Designing a minibinder for a pyridoxamine 5'-phosphate oxidase family protein

How does a small protein grip a surface that is partly greasy and partly charged? This site, on a pyridoxamine 5'-phosphate oxidase family protein from Actinomadura barringtoniae, mixes valines, leucines and a cysteine with several arginines, spread over strands and loops. Covering nonpolar groups is generally favorable, but polar groups that lose their water need new partners.

The target sequence is: MKNLASLERPRDSALRTVRGLGAEECGQLLKPGGAGRVLVSTAHGRAAIPVHFVMFGDAIVFRAPEGSELASVAGAGLIGFEVERVAEADRDYWSVQVTGMAERVAEPATVWLLDDLIKPWPPGRDDVCVRIDPVHISGCHVRTRRRRPSGKERTIP

The starting binder, 67 residues long, is: SEIYESSREELLELIEEFSGVSREEVLKLLREAAEDNATAIFENEDDEDLTAWYDDGKWYYEITPRN

Backbone model:
Amino acid sequence: MKNLASLERPRDSALRTVRGLGAEECGQLLKPGGAGRVLVSTAHGRAAIPVHFVMFGDAIVFRAPEGSELASVAGAGLIGFEVERVAEADRDYWSVQVTGMAERVAEPATVWLLDDLIKPWPPGRDDVCVRIDPVHISGCHVRTRRRRPSGKERTIP
Amino acid sequence: SEIYESSREELLELIEEFSGVSREEVLKLLREAAEDNATAIFENEDDEDLTAWYDDGKWYYEITPRN
């Protein structure tokens, strides 16, 4: 028979401190671009497809192979996008989640400008540029640290 | 301060309102903390901490001033 559960905090567990990020801070974290993931619907449910992205104004822009599921997000309504990065010596990370409207970038002058900014897909494929215009942005910063036991409680291994 | 027992669903809603972190991310963070036997601490803008942990099939939390 179990007694009443203990209502004390764990003393020796690792601590994960989570701070929510505002939309402006999330925008700043996205500015360098790089690796991100586009959330798509597939026959097997949702999948996160890696992309190389840049920020063009407030829009997230990436390349997708023509005819691919990734390219089909253009015109499909609200699309999810996410970025996660290690912030410091492997104990911290931040993440940003974006929901936005995705469209194909077809204007030739704009495509020309983007050609030097976004890493192309491997040779032998045509690709298109897709932009996501954010509707909602959220994020968090997570730190992991080990809780230090009190000195007296640690004298008995 | 007092320690409360909560269902996962009630805790998710509370943490989302408390911290401003999205529900999906809170769920991920709670799951990972439970799997790794870690304690999650969510901060708010009012210098309070919501500390959450999983023990013996149940979720617990406590809200305290930061520092």

The structures here are computed rather than measured, so every effect on binding is a prediction too. Each mutant is made from the template, the best design so far, and all mutations are in the binder.

We begin with glutamate 25 to methionine, in helix 2. One would expect this mutant to bind more tightly than the template. Glu25 hydrogen bonds to the target's Ser95 and rests against its Cys140, while methionine keeps only the cysteine contact. An uncharged, flexible side chain may suit this spot well enough to outweigh the lost bond. The mutant becomes the template.

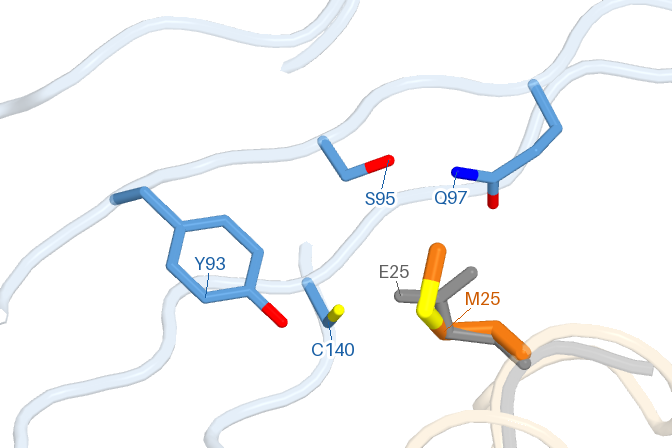
Glutamate 25 to methionine, with the old side chain gray, the new one orange, and the target's Tyr93, Ser95, Gln97 and Cys140 blue. The close-ups each come from a single predicted structure, whose polar contacts are dashed; some don't hold up in repeat predictions, and the text doesn't count them.

Changing valine 21 to methionine and glutamate 62 to leucine pushes predicted binding sharply downward. In its loop, Met21 keeps the target's Cys140 and also reaches Val18 and Gly20. On strand 4, however, Leu62 cannot replace the salt bridge to the target's Arg9. Either mutation could be responsible.

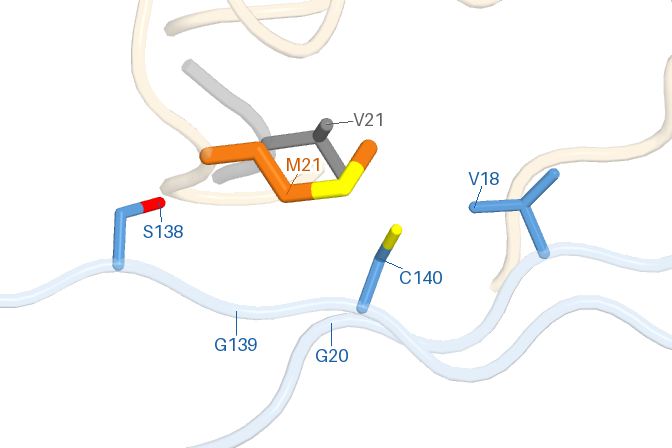
Valine 21 to methionine, beside the target's Val18, Gly20 and Cys140.

With glutamate 32 to tryptophan and glutamate 43 to isoleucine, the binder is predicted to fall far short of the template. Glu32, in helix 2, has a backbone hydrogen bond to the target's Arg16, and Glu43, on strand 2, touches its Thr17 and pairs backbones with Val18. The mutant cannot be placed reliably, so its contacts are unknown. Removing two acids near an arginine-rich surface is one plausible cost.

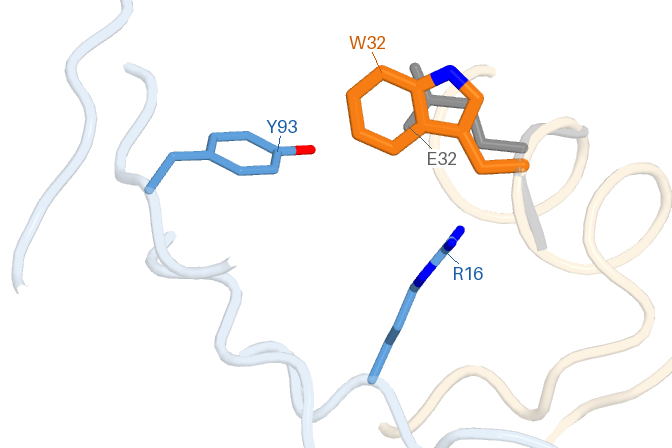
Glutamate 32 to tryptophan, laid onto the template's pose near the target's Arg16 and Tyr93.

One would expect tyrosine 60 to tryptophan, on strand 4, to weaken binding. Tyr60 lies against the target's Leu7, whereas tryptophan finds no lasting partner, and the binder's Thr51 loses its hydrogen bond to the target's Arg9. The larger ring apparently fits less well.

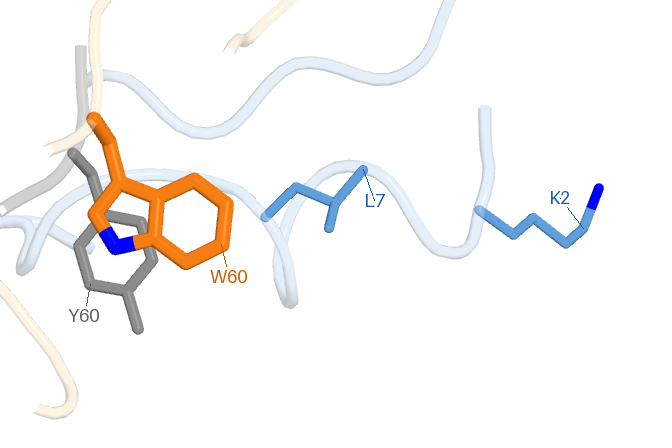
Tyrosine 60 to tryptophan, with the target's Lys2 and Leu7.

Together, phenylalanine 42 to valine and tryptophan 53 to aspartate drive modelled binding far downward. Phe42, on strand 2, covers the target's Val18, which valine hardly reaches. Trp53, on strand 3, leans on the target's Arg9 and Pro10, while aspartate merely grazes Leu7. Lost aromatic packing is the likely cost, and a new salt bridge from the binder's Glu32 to the target's Arg16 does not make up for it.

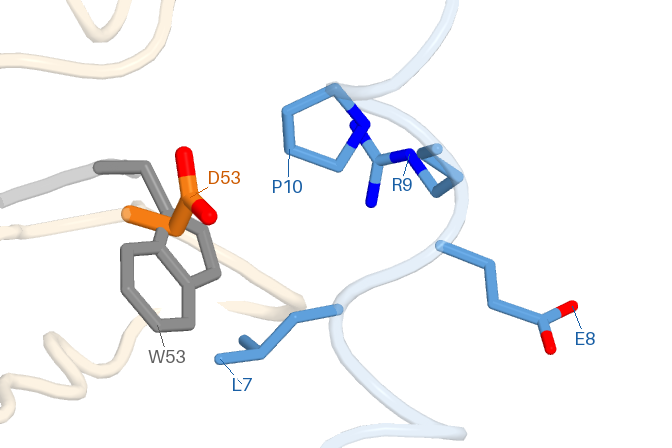
Tryptophan 53 to aspartate, with the target's Leu7, Glu8, Arg9 and Pro10.

The mutant combining methionine 25 to isoleucine and threonine 39 to valine is predicted to underperform the template. Ile25 trades the target's Cys140 for Gln97. On strand 2, Val39 preserves the backbone pairing but exchanges a hydrogen bond to the target's Ser13 for contact with Pro10. The two effects cannot be separated.

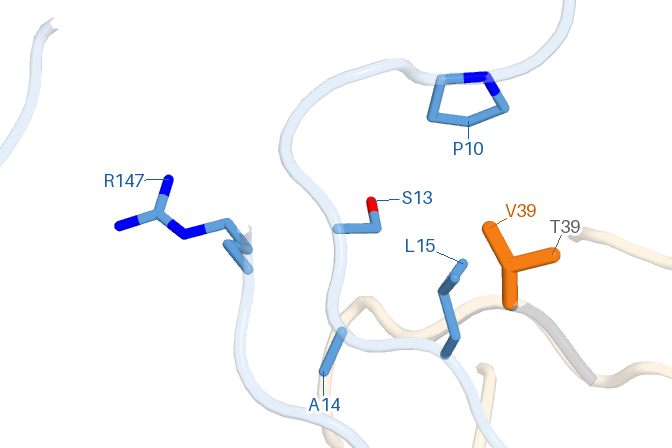
Threonine 39 to valine, among the target's Pro10, Ser13, Ala14 and Leu15.

One would expect glutamate 24 to aspartate with glutamate 32 to phenylalanine, both in helix 2, to give much weaker binding. In the template, Glu24 only brushes the target's Arg46, while Glu32 has its backbone bond to Arg16. No trustworthy arrangement emerges for the mutant. Suspicion falls on position 32, where an aromatic ring again replaces the acid, though again alongside another mutation.

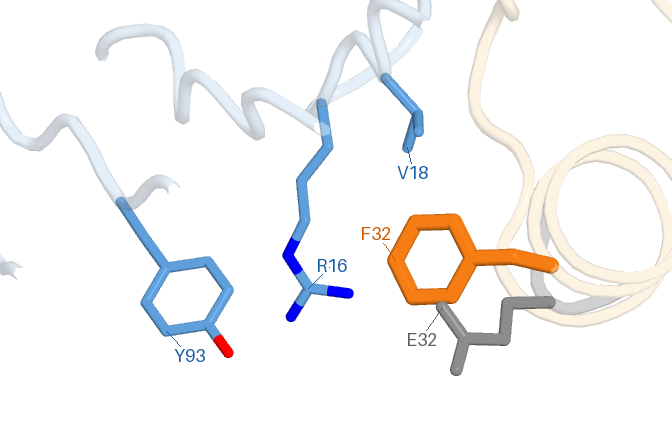
Glutamate 32 to phenylalanine, with the target's Arg16, Val18 and Tyr93.

Basically, glutamate 62 to tyrosine leaves predicted binding where it is. The salt bridge to the target's Arg9 gives way to a hydrogen bond and packing against the same residue, seemingly a fair exchange. The binder's Thr51 also loses its bond to that arginine, so this bond looks dispensable. The template keeps Glu62.

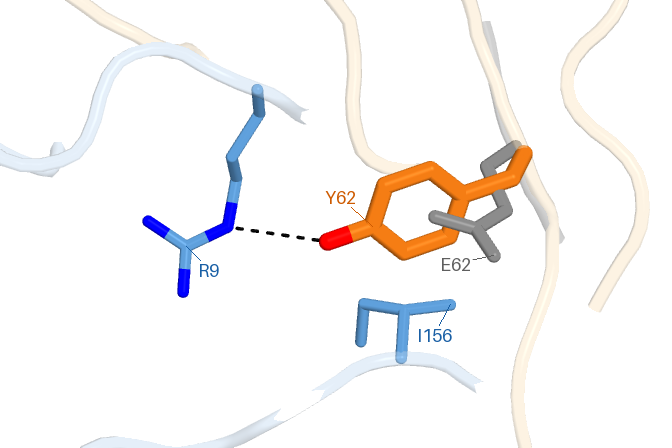
Glutamate 62 to tyrosine, with the target's Arg9 and Ile156.

With isoleucine 3 to methionine and leucine 29 to valine, the binder performs far below the template in the predictions. Loop residue 3 holds on to the target's Leu7 but lets go of Glu8. In helix 2, Leu29 spans the target's Val18 and Val142, whereas valine reaches only Val18. The whole binder shifts, perhaps because the shorter side chain seats the helix less well.

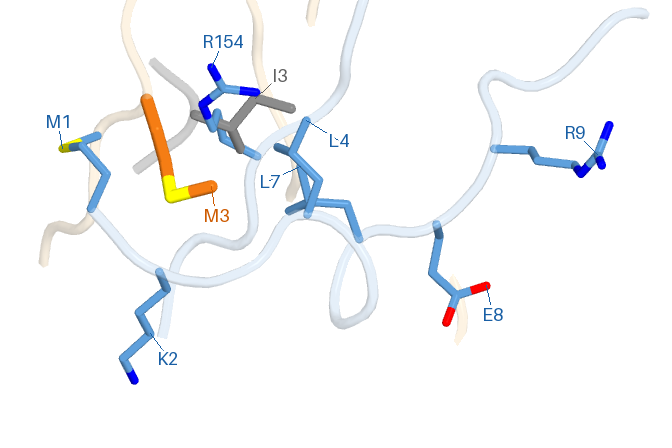
Isoleucine 3 to methionine, near the target's Leu7, Glu8 and Arg9.

One would expect the aspartate 55 to phenylalanine mutant to hold the target more weakly. Asp55, on strand 3, has no consistent partner, and the new ring settles against the target's Glu8. Meanwhile the binder's Ile3 loses that glutamate, and its Thr51 parts from the target's Arg9. The new contact may disturb more than it adds.

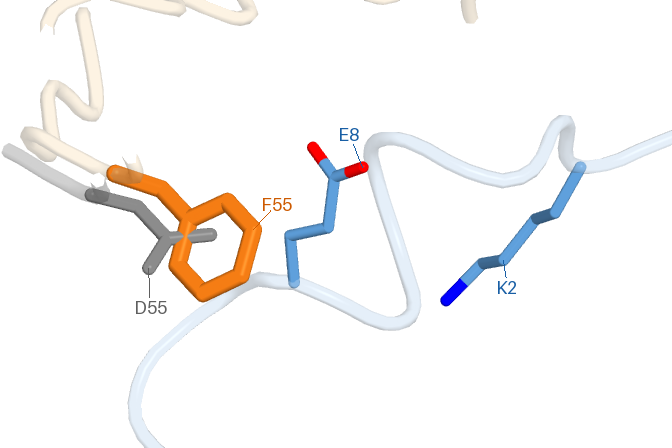
Aspartate 55 to phenylalanine, with the target's Lys2 and Glu8.

Changing lysine 28 to arginine and threonine 39 to isoleucine pushes predicted binding upward. Arg28, in helix 2, retains the salt bridge to the target's Glu84, although it sits near the like-charged Arg37. Ile39 gives up threonine's hydrogen bond to the target's Ser13 but nestles against Pro10, Ser13 and Leu15, with its backbone pairing intact. The binder's Met25 also gains the target's Tyr93 and Ser95. Broader packing may explain the gain, though neither mutation can take sole credit. Both enter the template.

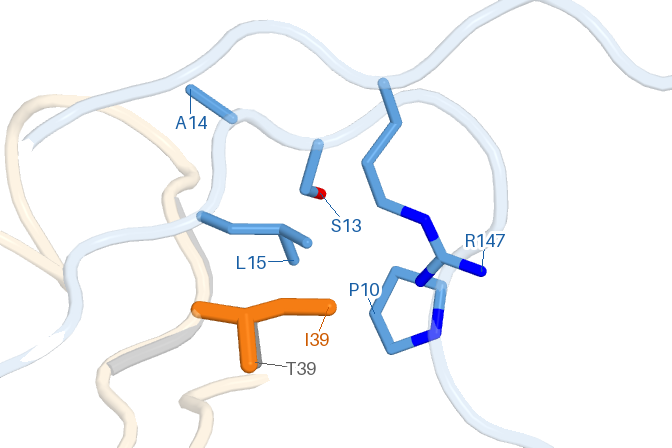
Threonine 39 to isoleucine, among the target's Pro10, Ser13, Ala14 and Leu15.

With asparagine 37 to glycine, the binder is predicted to perform like the template. This loop position keeps its backbone hydrogen bond to the target's Ser13 even without a side chain. A salt bridge that the template now makes between its Glu24 and the target's Arg46 disappears at no evident cost. Asn37 stays.

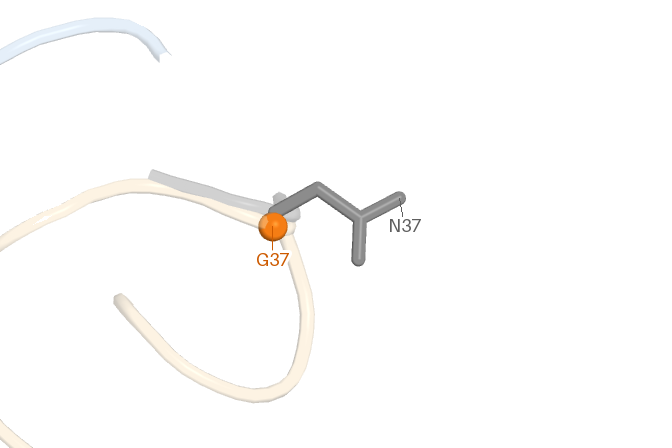
Asparagine 37 to glycine, with no target residue near enough to draw.

One would expect isoleucine 3 to histidine plus isoleucine 39 to glutamine to loosen binding greatly. His3 loses hold of the target's Leu7 and Glu8. Gln39 keeps the backbone pairing and even adds a hydrogen bond to the target's Arg147, while the binder's Met25 loses the target's Tyr93. Replacing nonpolar side chains with polar ones seems costly at one or both positions.

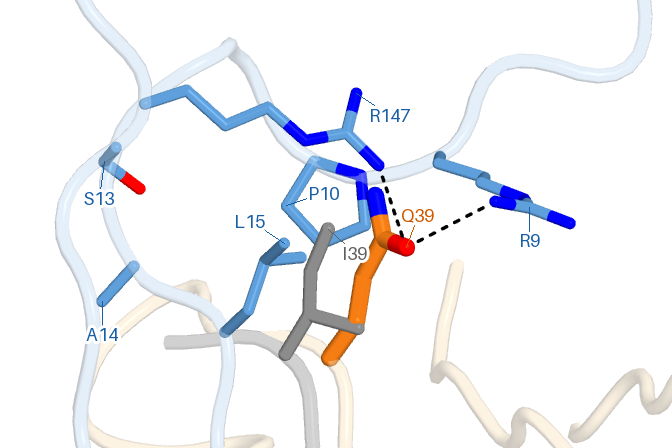
Isoleucine 39 to glutamine, with the target's Arg9, Pro10, Leu15 and Arg147.

Valine 21 to asparagine and serine 22 to asparagine together send computed binding steeply downward. In the template's loop, Val21 touches the target's Cys140, and Ser22 skims Gln97 and Ser138. The mutant's placement is too uncertain to interpret, though losing a small nonpolar neighbor for the cysteine could matter.

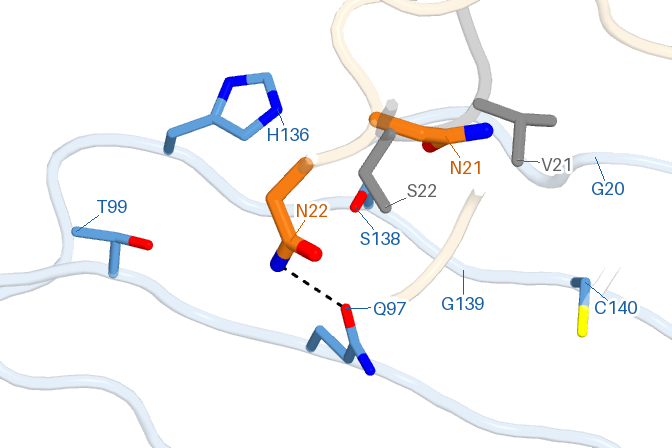
Valine 21 and serine 22, each changed to asparagine, near the target's Gln97, Ser138 and Cys140.

With asparagine 37 to serine, the binder roughly matches the template in the predictions. As with glycine, the backbone bond to the target's Ser13 survives and the salt bridge to its Arg46 goes. The side chain here appears to matter little, and the template is unchanged.

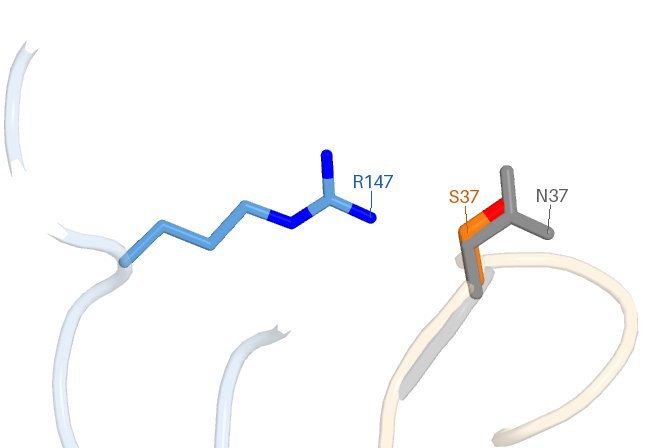
Asparagine 37 to serine, with the target's Arg147.

One would expect the glutamate 32 to lysine mutant to bind far more weakly. The backbone bond to the target's Arg16 remains, but along the same helix Glu24 loses the target's Arg46, and Met25 loses the target's Tyr93 and Ser95. A positive charge near Arg16 may unsettle the helix. A preference for an acid here would also fit the tryptophan and phenylalanine mutants.

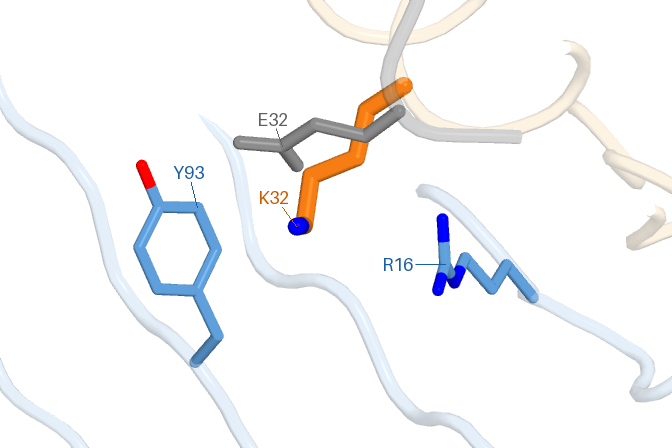
Glutamate 32 to lysine, with the target's Arg16 and Tyr93.

The best design overall carries glutamate 25 to methionine, lysine 28 to arginine and threonine 39 to isoleucine. It is predicted to bind far better than the starting design, and its interface is modelled with confidence.

Its sequence is: SEIYESSREELLELIEEFSGVSREMVLRLLREAAEDNAIAIFENEDDEDLTAWYDDGKWYYEITPRN

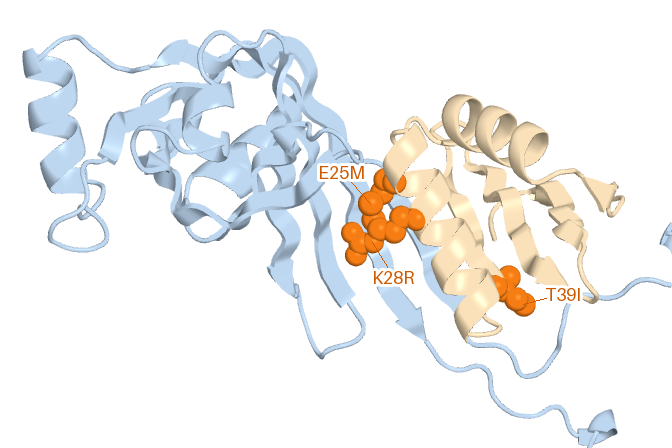
The final complex, with the target pale blue, the binder pale orange and the side chains that differ from the start as orange spheres.

The predictions favor a binder whose strand 2 pairs, through positions 39, 41 and 43, with the backbone of the target's Ala14, Arg16 and Val18. Around that pairing they favor nonpolar side chains of the right size: the binder's Val21 and Met25 on the target's Cys140, Leu29 and Phe42 on its Val18, Ile39 and Trp53 on its Pro10, and Ile3 and the ring of Tyr60 on its Leu7. Much of this rests on paired mutations, so individual contributions remain uncertain.

For the target's charges, the favored binder offers Arg28 to Glu84, acids at 32 and 36 near Arg16, and glutamate or tyrosine at 62 for Arg9. Binder position 37 tolerates small replacements. The predictions argue against lysine at 32, bulkier rings at 55 or 60 and, less directly, aromatics at 32 or smaller or more polar replacements for the packing residues. An added contact is no guarantee of better predicted binding, especially when existing ones are lost along the way.